# Nanobody mutations against ribosomal protein bL28

The target is large ribosomal subunit protein bL28 from Mesorhizobium japonicum.

Target sequence: MSRTCELTAKAVQTGNNVSHANNKTKRRFLPNLVNVTLISEALNQNVRLRISANALRSVEHRGGLDAFLAKADVKELSQRARLLKKQIAKKLAEQVAA

Starting nanobody, numbered sequentially: QVQLVESGGGLVQAGGSLRLSCAASGRFGSGYAVGWFRQAPGKEREFVAAIEWQDDDEYYADSVKGRFTISRDNAKNTVYLQMNSLKPEDTAVYYCAAYDLSAVPRRRKPYLSYWGQGTQVTVSS

Computed backbone of the complex, before any changes:
């Protein structure tokens, strides 16, 4: 069972490092995943996510979860993130109507 | 400056179909959606359906899901709303609008939204 970021479509990677003169032991490269609670202002709720540190930095840089999802390319989003994006976009459309 | 022109409205019997068109002149930013909104007499304007300009993701109000289909023709810069199984409750002025999805954190009035003039849809019983 792989551990994956719940925002970006990143998976656990396996790679080889050769160190100490011909050390051929495989090392697993796990993405740094953190458990965070992010606020969705559009949904008026807290969203608990397990995400990569890189994804969290991207969220912070873009100004929060809603802004991150609104600008994100759906090809780069996890399945859960795509569902969140749809919910948020629908809420925005309802606010535009009012 | 962007202009939106709706067409395709009219009178139809319940159970019938209509297809609305929204032709856009000008360009939107990549974070925009184009969608349909409607206002019946004495009611507030409500969301109907929208499609993202970049990714073709589709969104529907619960009242129309399964009956209406939104689509886009990139070559004609046009968004369509296929309305099937029409009900008298669908009678309204239908407006096309373009709006910025990335404006969510600034949930005041959308200052970058563009609206068409509206097209009347009347569904008789």
């Amino acid at each position: 069972m792989s551990r994956t970021c719940e925002l970006t479509a990143k998976a656990v990677q396996t790679g080889n490092n050769v160190s100490h003169a011909n050390n051929k032991t495989k090392r697993r490269f796990l993405p740094n995943l953190v458990n965070v609670t992010l606020i969705s202002e559009a949904l008026n709720q807290n969203v608990r996510l397990r995400i990569s540190a890189n994804a969290l930095r991207s969220v912070e840089h873009r100004g929060g979860l809603d802004a991150f999802l609104a600008k994100a390319d759906v090809k780069e989003l996890s399945q859960r993130a795509r569902l969140l994006k749809k919910q948020i976009a629908k809420k925005l459309a309802e606010q535009v109507a009012a | 400056q962007v202009q939106l022109v709706e067409s395709g409205g009219g009178l139809v019997q319940a159970g019938g179909s209509l297809r609305l068109s929204c032709a856009a002149s000008g360009r939107f930013g990549s974070g925009y959606a184009v969608g349909w909104f409607r206002q019946a007499p004495g009611k507030e304007r409500e969301f109907v359906a929208a499609i993202e300009w970049q990714d073709d993701d589709e969104y529907y109000a619960d009242s129309v899901k399964g009956r209406f289909t939104i689509s886009r023709d990139n070559a004609k810069n046009t968004v369509y709303l296929q309305m099937n199984s029409l009900k008298p409750e669908d009678t309204a002025v239908y407006y096309c609008a373009a709006y910025d999805l990335s404006a969510v954190p600034r949930r005041r009035k959308p200052y970058l939204s563009y609206w068409g003039q509206g097209t009347q849809v009347t569904v008789s019983s």

All structures and binding effects here are computed, not measured.

## Around the target's Lys71

The first mutant, S102L, replaces a CDR3 serine resting against target Lys71. Should the binder carry it, predicted affinity holds steady. Leucine keeps that contact and reaches target Ala67, apparently to little benefit, so the starting design remains the running best.

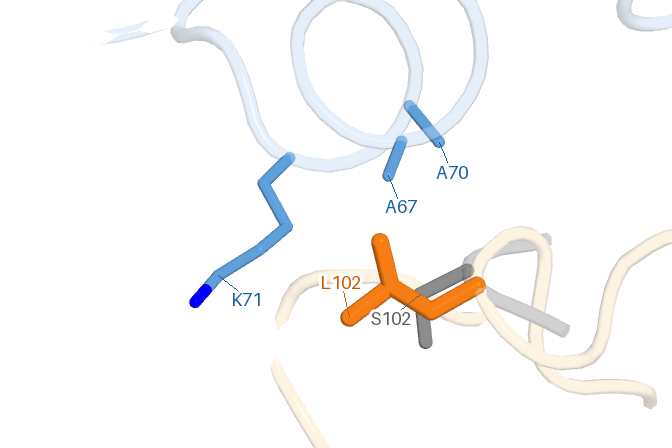
S102L near target Ala67, Ala70 and Lys71, with the old side chain gray, the new one orange and target residues blue. Dashes in these pictures mark polar contacts in a single prediction; a bond that most other predictions lack is treated as absent in the text.

The next mutant pairs S102L with G31T, at a CDR1 glycine with no lasting target contact. Judged against the running best, its predicted hold is firmer, and both mutations are kept. Thr31 meets target Lys71, Leu102 lies on Ala67, and binder Val104 gains target Val96. Since S102L alone changes little, threonine probably makes the difference, perhaps by supporting the lysine's long hydrocarbon stem.

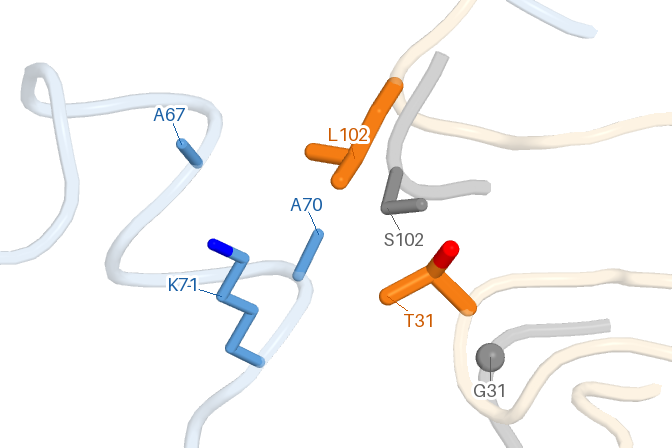
S102L and G31T with target Ala67, Ala70 and Lys71.

D57E lengthens a CDR2 aspartate that grazes target Val74 and Lys85, while L102I reshapes the leucine on Ala67. Provided both are present, the modelled hold stays about the same, and neither is kept. Glu57 meets Val74 and forms a salt bridge with Lys86, and Ile102 touches Ala67 and Lys71. Binder Val104 and Pro105 lose target Leu92, however, which may cancel those gains.

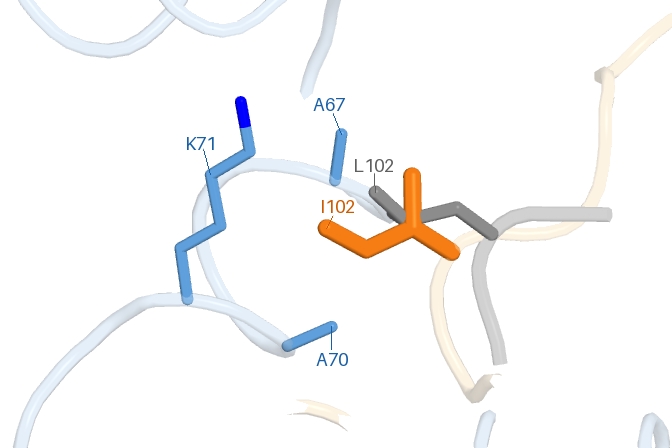
L102I with target Ala67, Ala70 and Lys71.

## The CDR2 and CDR3 faces

Q54W replaces a CDR2 glutamine brushing target Lys71 and Ala72, and comes with K109H, at a CDR3 lysine without a steady partner. By prediction, the pair is a large loss for binding and is discarded. Neither new residue settles on the target, and binder Val104 loses Val96. Tryptophan's bulk may be awkward here, but the contacts do not explain so large a drop.

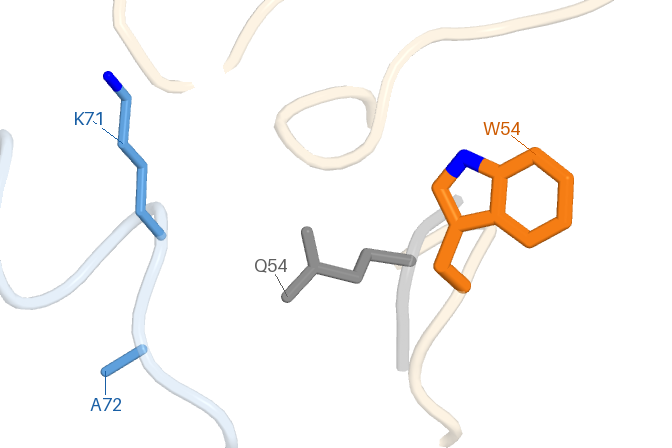
Q54W with target Lys71 and Ala72.

E52F removes the CDR2 glutamate that forms a salt bridge with target Lys85. Predicted binding deteriorates sharply, so Glu52 stays. The model finds no reliable placement for this mutant, suggesting that the running best, as it stands, depends on that charge pair.

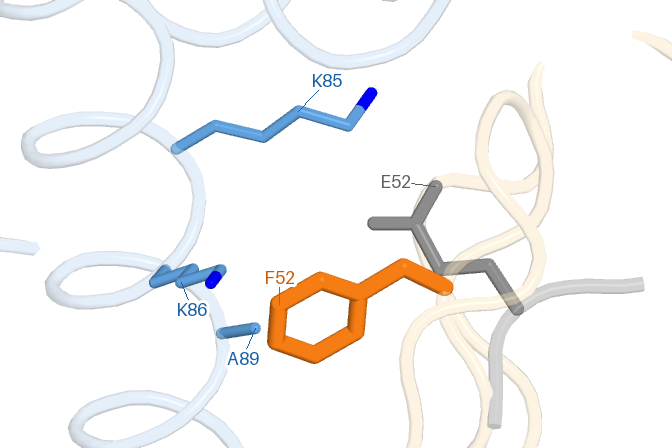
E52F with target Lys85, Lys86 and Ala89.

Y99R and L102V alter CDR3 residues lying on target Ala93 and Val96, and on Ala67, respectively. Should the binder carry both, its predicted affinity falls steeply, and they are dropped. No dependable complex emerges. A charged arginine plausibly suits that nonpolar patch poorly, though its effect cannot be separated from the valine's.

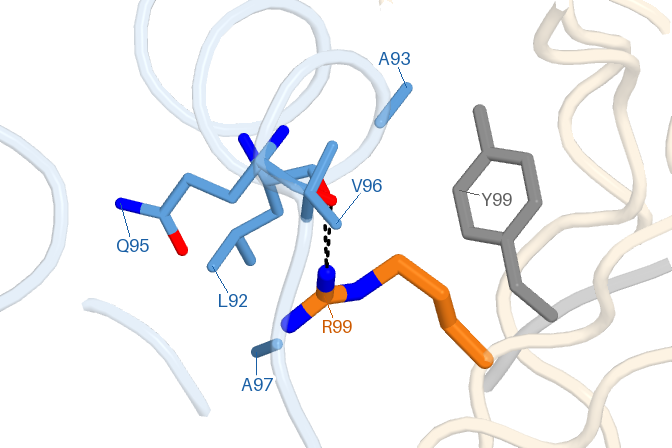
Y99R with target Leu92, Ala93, Gln95, Val96 and Ala97.

E58D shortens a CDR2 glutamate that only skims target Lys86. Against the running best, the predicted hold is neither firmer nor looser, and Glu58 stays. Aspartate makes a salt bridge with Lys86, but binder Val104 loses target Leu92 and Val96, possibly an even trade.

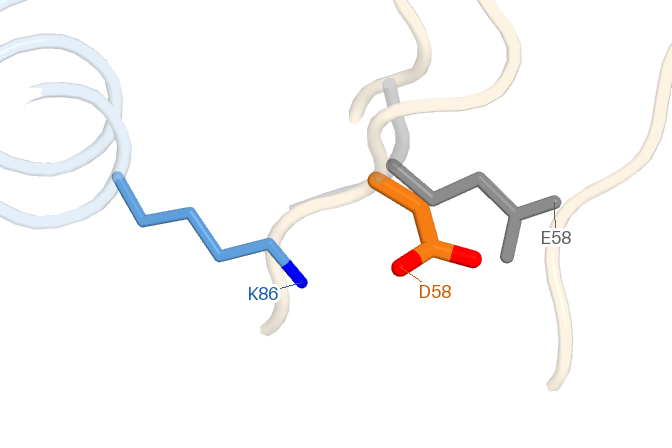
E58D with target Lys86.

K109V removes the charge from the unpartnered CDR3 lysine. With it present, the modelled hold is essentially unchanged, and it is not adopted. Valine finds no steady partner either, so this side chain probably contributes little.

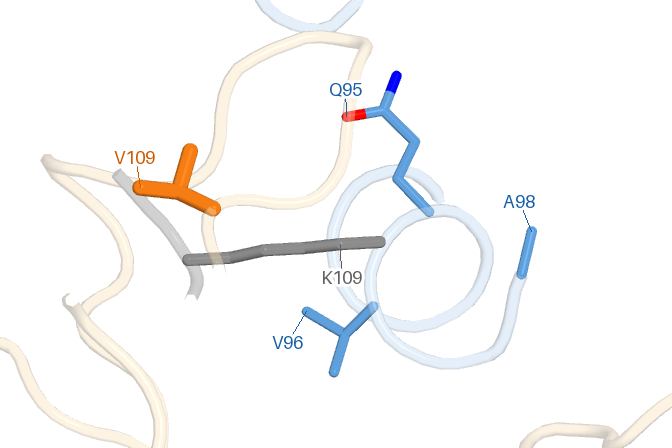
K109V with target Gln95, Val96 and Ala98.

E52I and L102F replace the binder's partners for target Lys85 and Ala67. The computed result is a large loss for binding, and both are discarded. The binder has no convincing placement. Losing the salt bridge would fit the earlier E52F result, though the larger ring at 102 may also contribute.

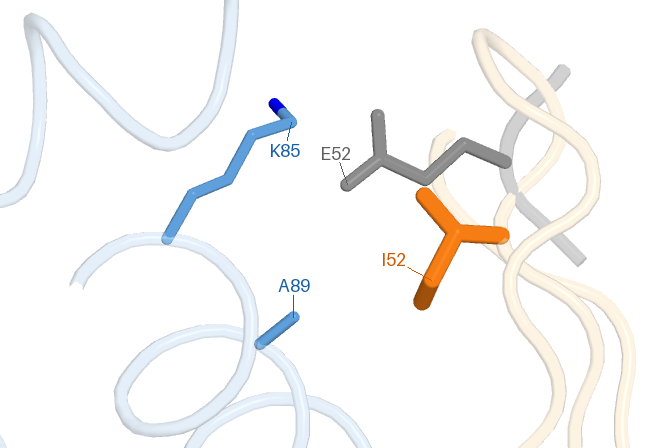
E52I with target Lys85 and Ala89.

## The edges of the interface

T31V swaps a hydroxyl for a methyl on the CDR1 residue touching target Lys71. Predicted binding deteriorates badly, so Thr31 stays. No trustworthy complex forms. The two side chains are nearly the same shape, which suggests that threonine's polarity matters alongside its packing.

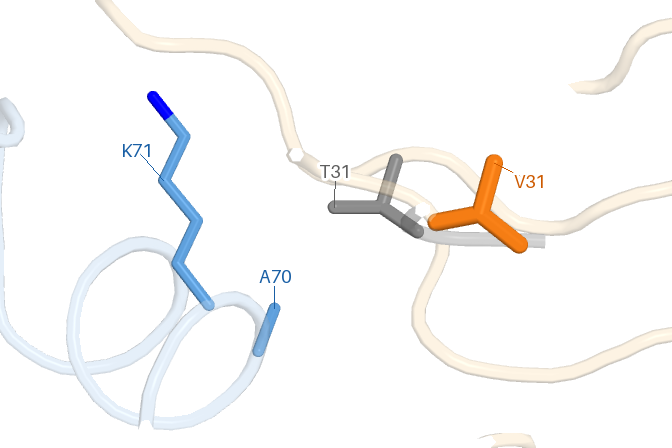
T31V with target Ala70 and Lys71.

K109L revisits the CDR3 lysine that has no regular contact. Should the binder carry it, expected affinity stays level, and the running best is unchanged. Leucine, like valine, fails to engage the target. This tolerance hints that Q54W caused the earlier loss with K109H, although histidine is untested alone.

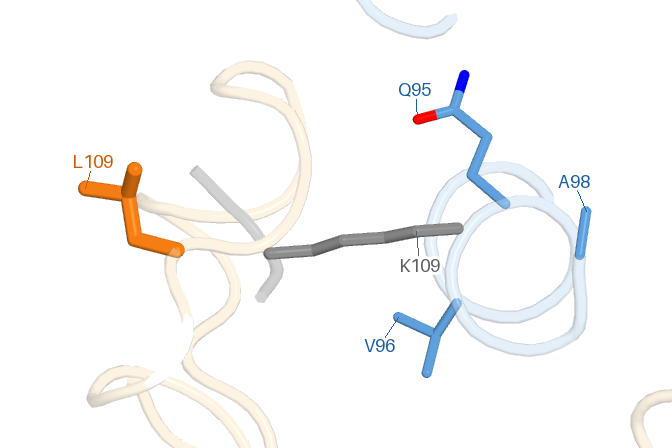
K109L with target Gln95, Val96 and Ala98.

P105I replaces a CDR3 proline resting on target Leu92. Judged against the running best, the predicted hold is firmer, and the mutation is carried forward. Isoleucine keeps Leu92 and reaches Asp66, while binder Tyr59 gains target Lys90. The branched side chain probably fills the space between Asp66 and Leu92 better than proline's compact ring.

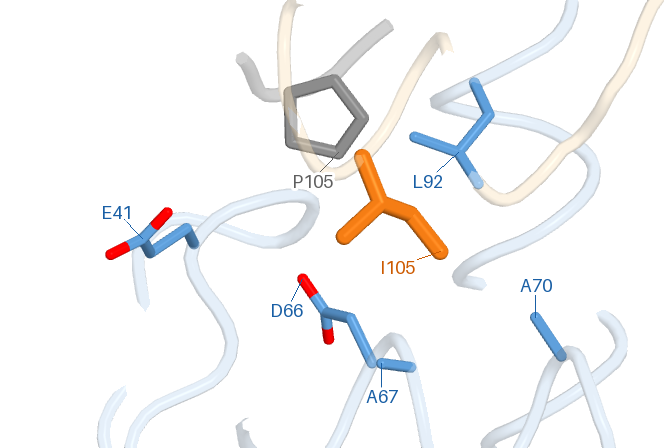
P105I with target Glu41, Asp66, Ala67, Ala70 and Leu92.

Q54R replaces a glutamine now hydrogen-bonded to the backbone of target Ala72, and R108G removes a CDR3 side chain with no stable contact. With both present, the modelled hold stays much the same, and neither is kept. Arg54 bonds to the Lys71 backbone instead and touches Asp73, while Gly108 grazes Gln95. Binder Pro110 takes over from Val104 on target Val96, and binder Arg106 nears the like-charged Lys71. Contacts seem to be exchanged with no net benefit.

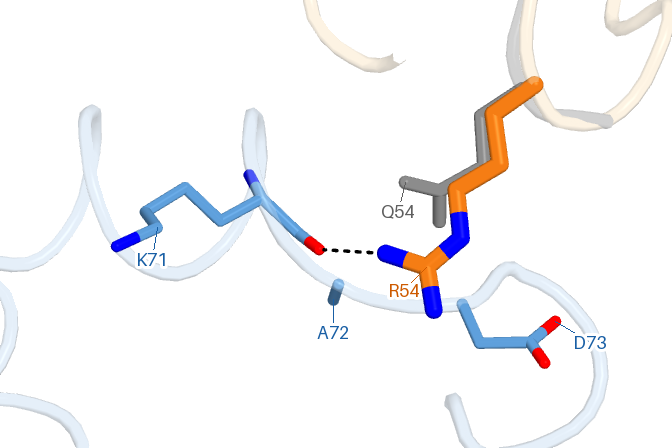
Q54R with target Lys71, Ala72 and Asp73.

I105F enlarges the residue spanning target Asp66 and Leu92. By prediction it is a large loss for binding, so Ile105 stays. Phenylalanine adds target Glu41 and Ala67, and binder Asp55 and Leu101 gain Lys85 and Ala89. However, binder Asp57 loses its salt bridge to Lys86, and Tyr59 and Tyr60 lose Lys90. The ring may shift the binder enough to disturb CDR2's grip.

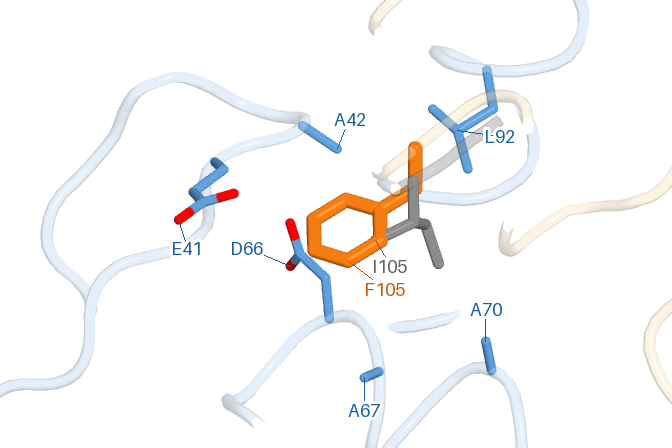
I105F with target Glu41, Asp66, Ala67 and Leu92.

## The target helix from Arg82 to Val96

E52F and E58D return together, replacing the glutamate paired with target Lys85 and the one whose backbone hydrogen-bonds to Lys86. Predicted binding improves, and both are kept. Phe52 lies across Lys85, Lys86 and Ala89. Asp58 retains the backbone bond and adds a salt bridge to Lys86, while binder Asp57 gains one to Arg82.

Neither mutation helps alone in the earlier design, which lacks Ile105. The new charge pairs may free position 52 to cover the lysine stems, but Ile105 could also be what makes the ring acceptable.

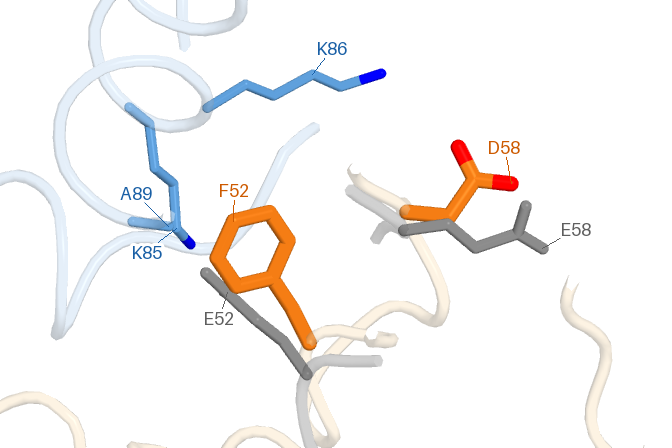
E52F and E58D with target Lys85, Lys86 and Ala89.

F52D puts an acid in place of that ring, and V104F enlarges a CDR3 valine touching target Leu92 and Gln95. Should the binder carry both, predicted affinity falls, and they are dropped. Asp52 pairs with Lys85 and Phe104 adds Val96, but the ring's broad contact disappears, as does the bridge from binder Asp57 to Arg82. Either mutation could be responsible.

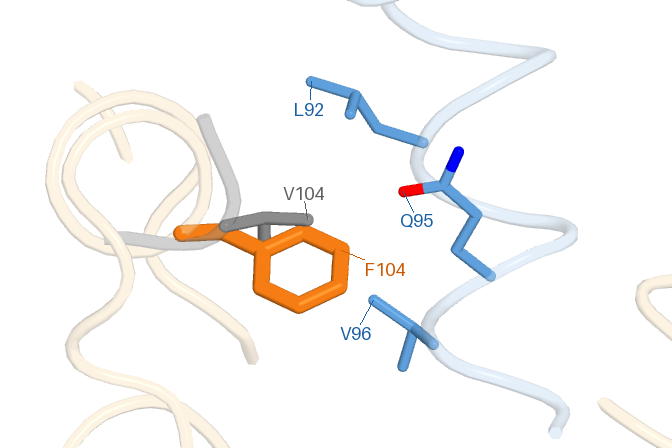
V104F with target Leu92, Gln95 and Val96.

Y59K replaces the CDR2 tyrosine lying across target Lys86, Ala89 and Lys90. Against the running best, the predicted hold is far looser, so Tyr59 stays. The model cannot place this mutant reliably. Lysine probably costs the aromatic packing while bringing positive charge between two target lysines.

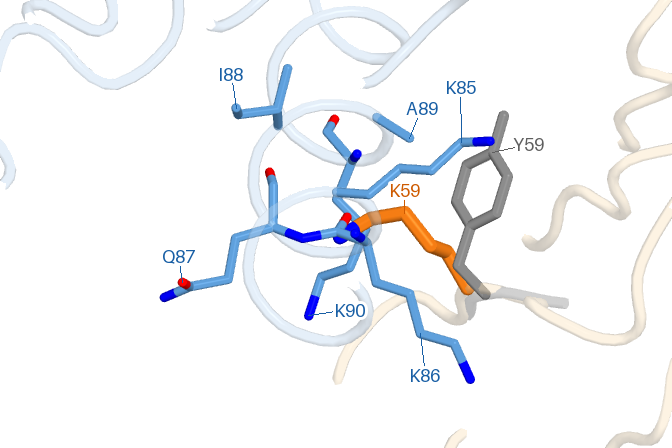
Y59K laid onto the earlier design's pose, with target Lys85 through Lys90.

## The whole interface

The best design overall carries G31T, E52F, E58D, S102L and P105I. It is predicted to bind far better than the start, with a confidently modelled interface.

Final sequence: QVQLVESGGGLVQAGGSLRLSCAASGRFGSTYAVGWFRQAPGKEREFVAAIFWQDDDDYYADSVKGRFTISRDNAKNTVYLQMNSLKPEDTAVYYCAAYDLLAVIRRRKPYLSYWGQGTQVTVSS

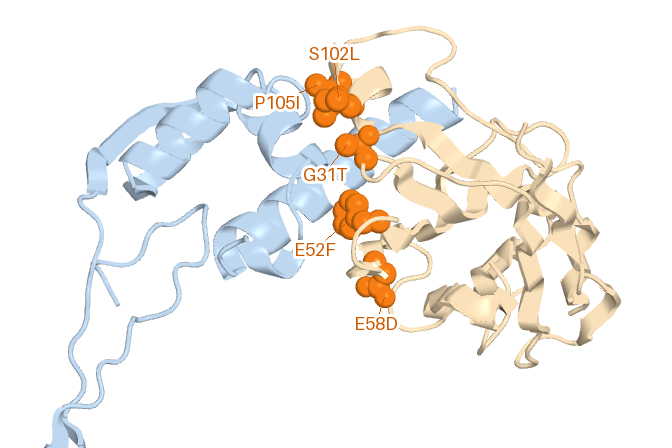
The final complex, with the target pale blue, the binder pale orange and side chains that differ from the start as orange spheres.

Against the target's basic stretch of Arg82, Lys85, Lys86 and Lys90, the predictions favor acids mixed with aromatic rings. Binder Asp57, Asp58 and Asp62 supply salt bridges, while Phe52 and Tyr59 cover the lysines and Ala89. Phe52 is favored only in the design that also has Asp58 and Ile105.

Further along, target Leu92, Ala93 and Val96 take nonpolar contacts from binder Tyr99, Leu101, Val104 and Ile105, and from framework Phe37, Phe47 and Trp115. Position 105 does best with isoleucine, and position 31 with the small, polar threonine beside target Lys71. Position 109 appears to offer little.

The predictions argue against valine at 31, phenylalanine at 105, lysine at 59, and removing the acid at 52 without supporting changes. Tryptophan at 54 and arginine at 99 are also suspect, though each appears only in a double mutant. Above all, the models favor new contacts that leave the existing grip on the target's helix intact.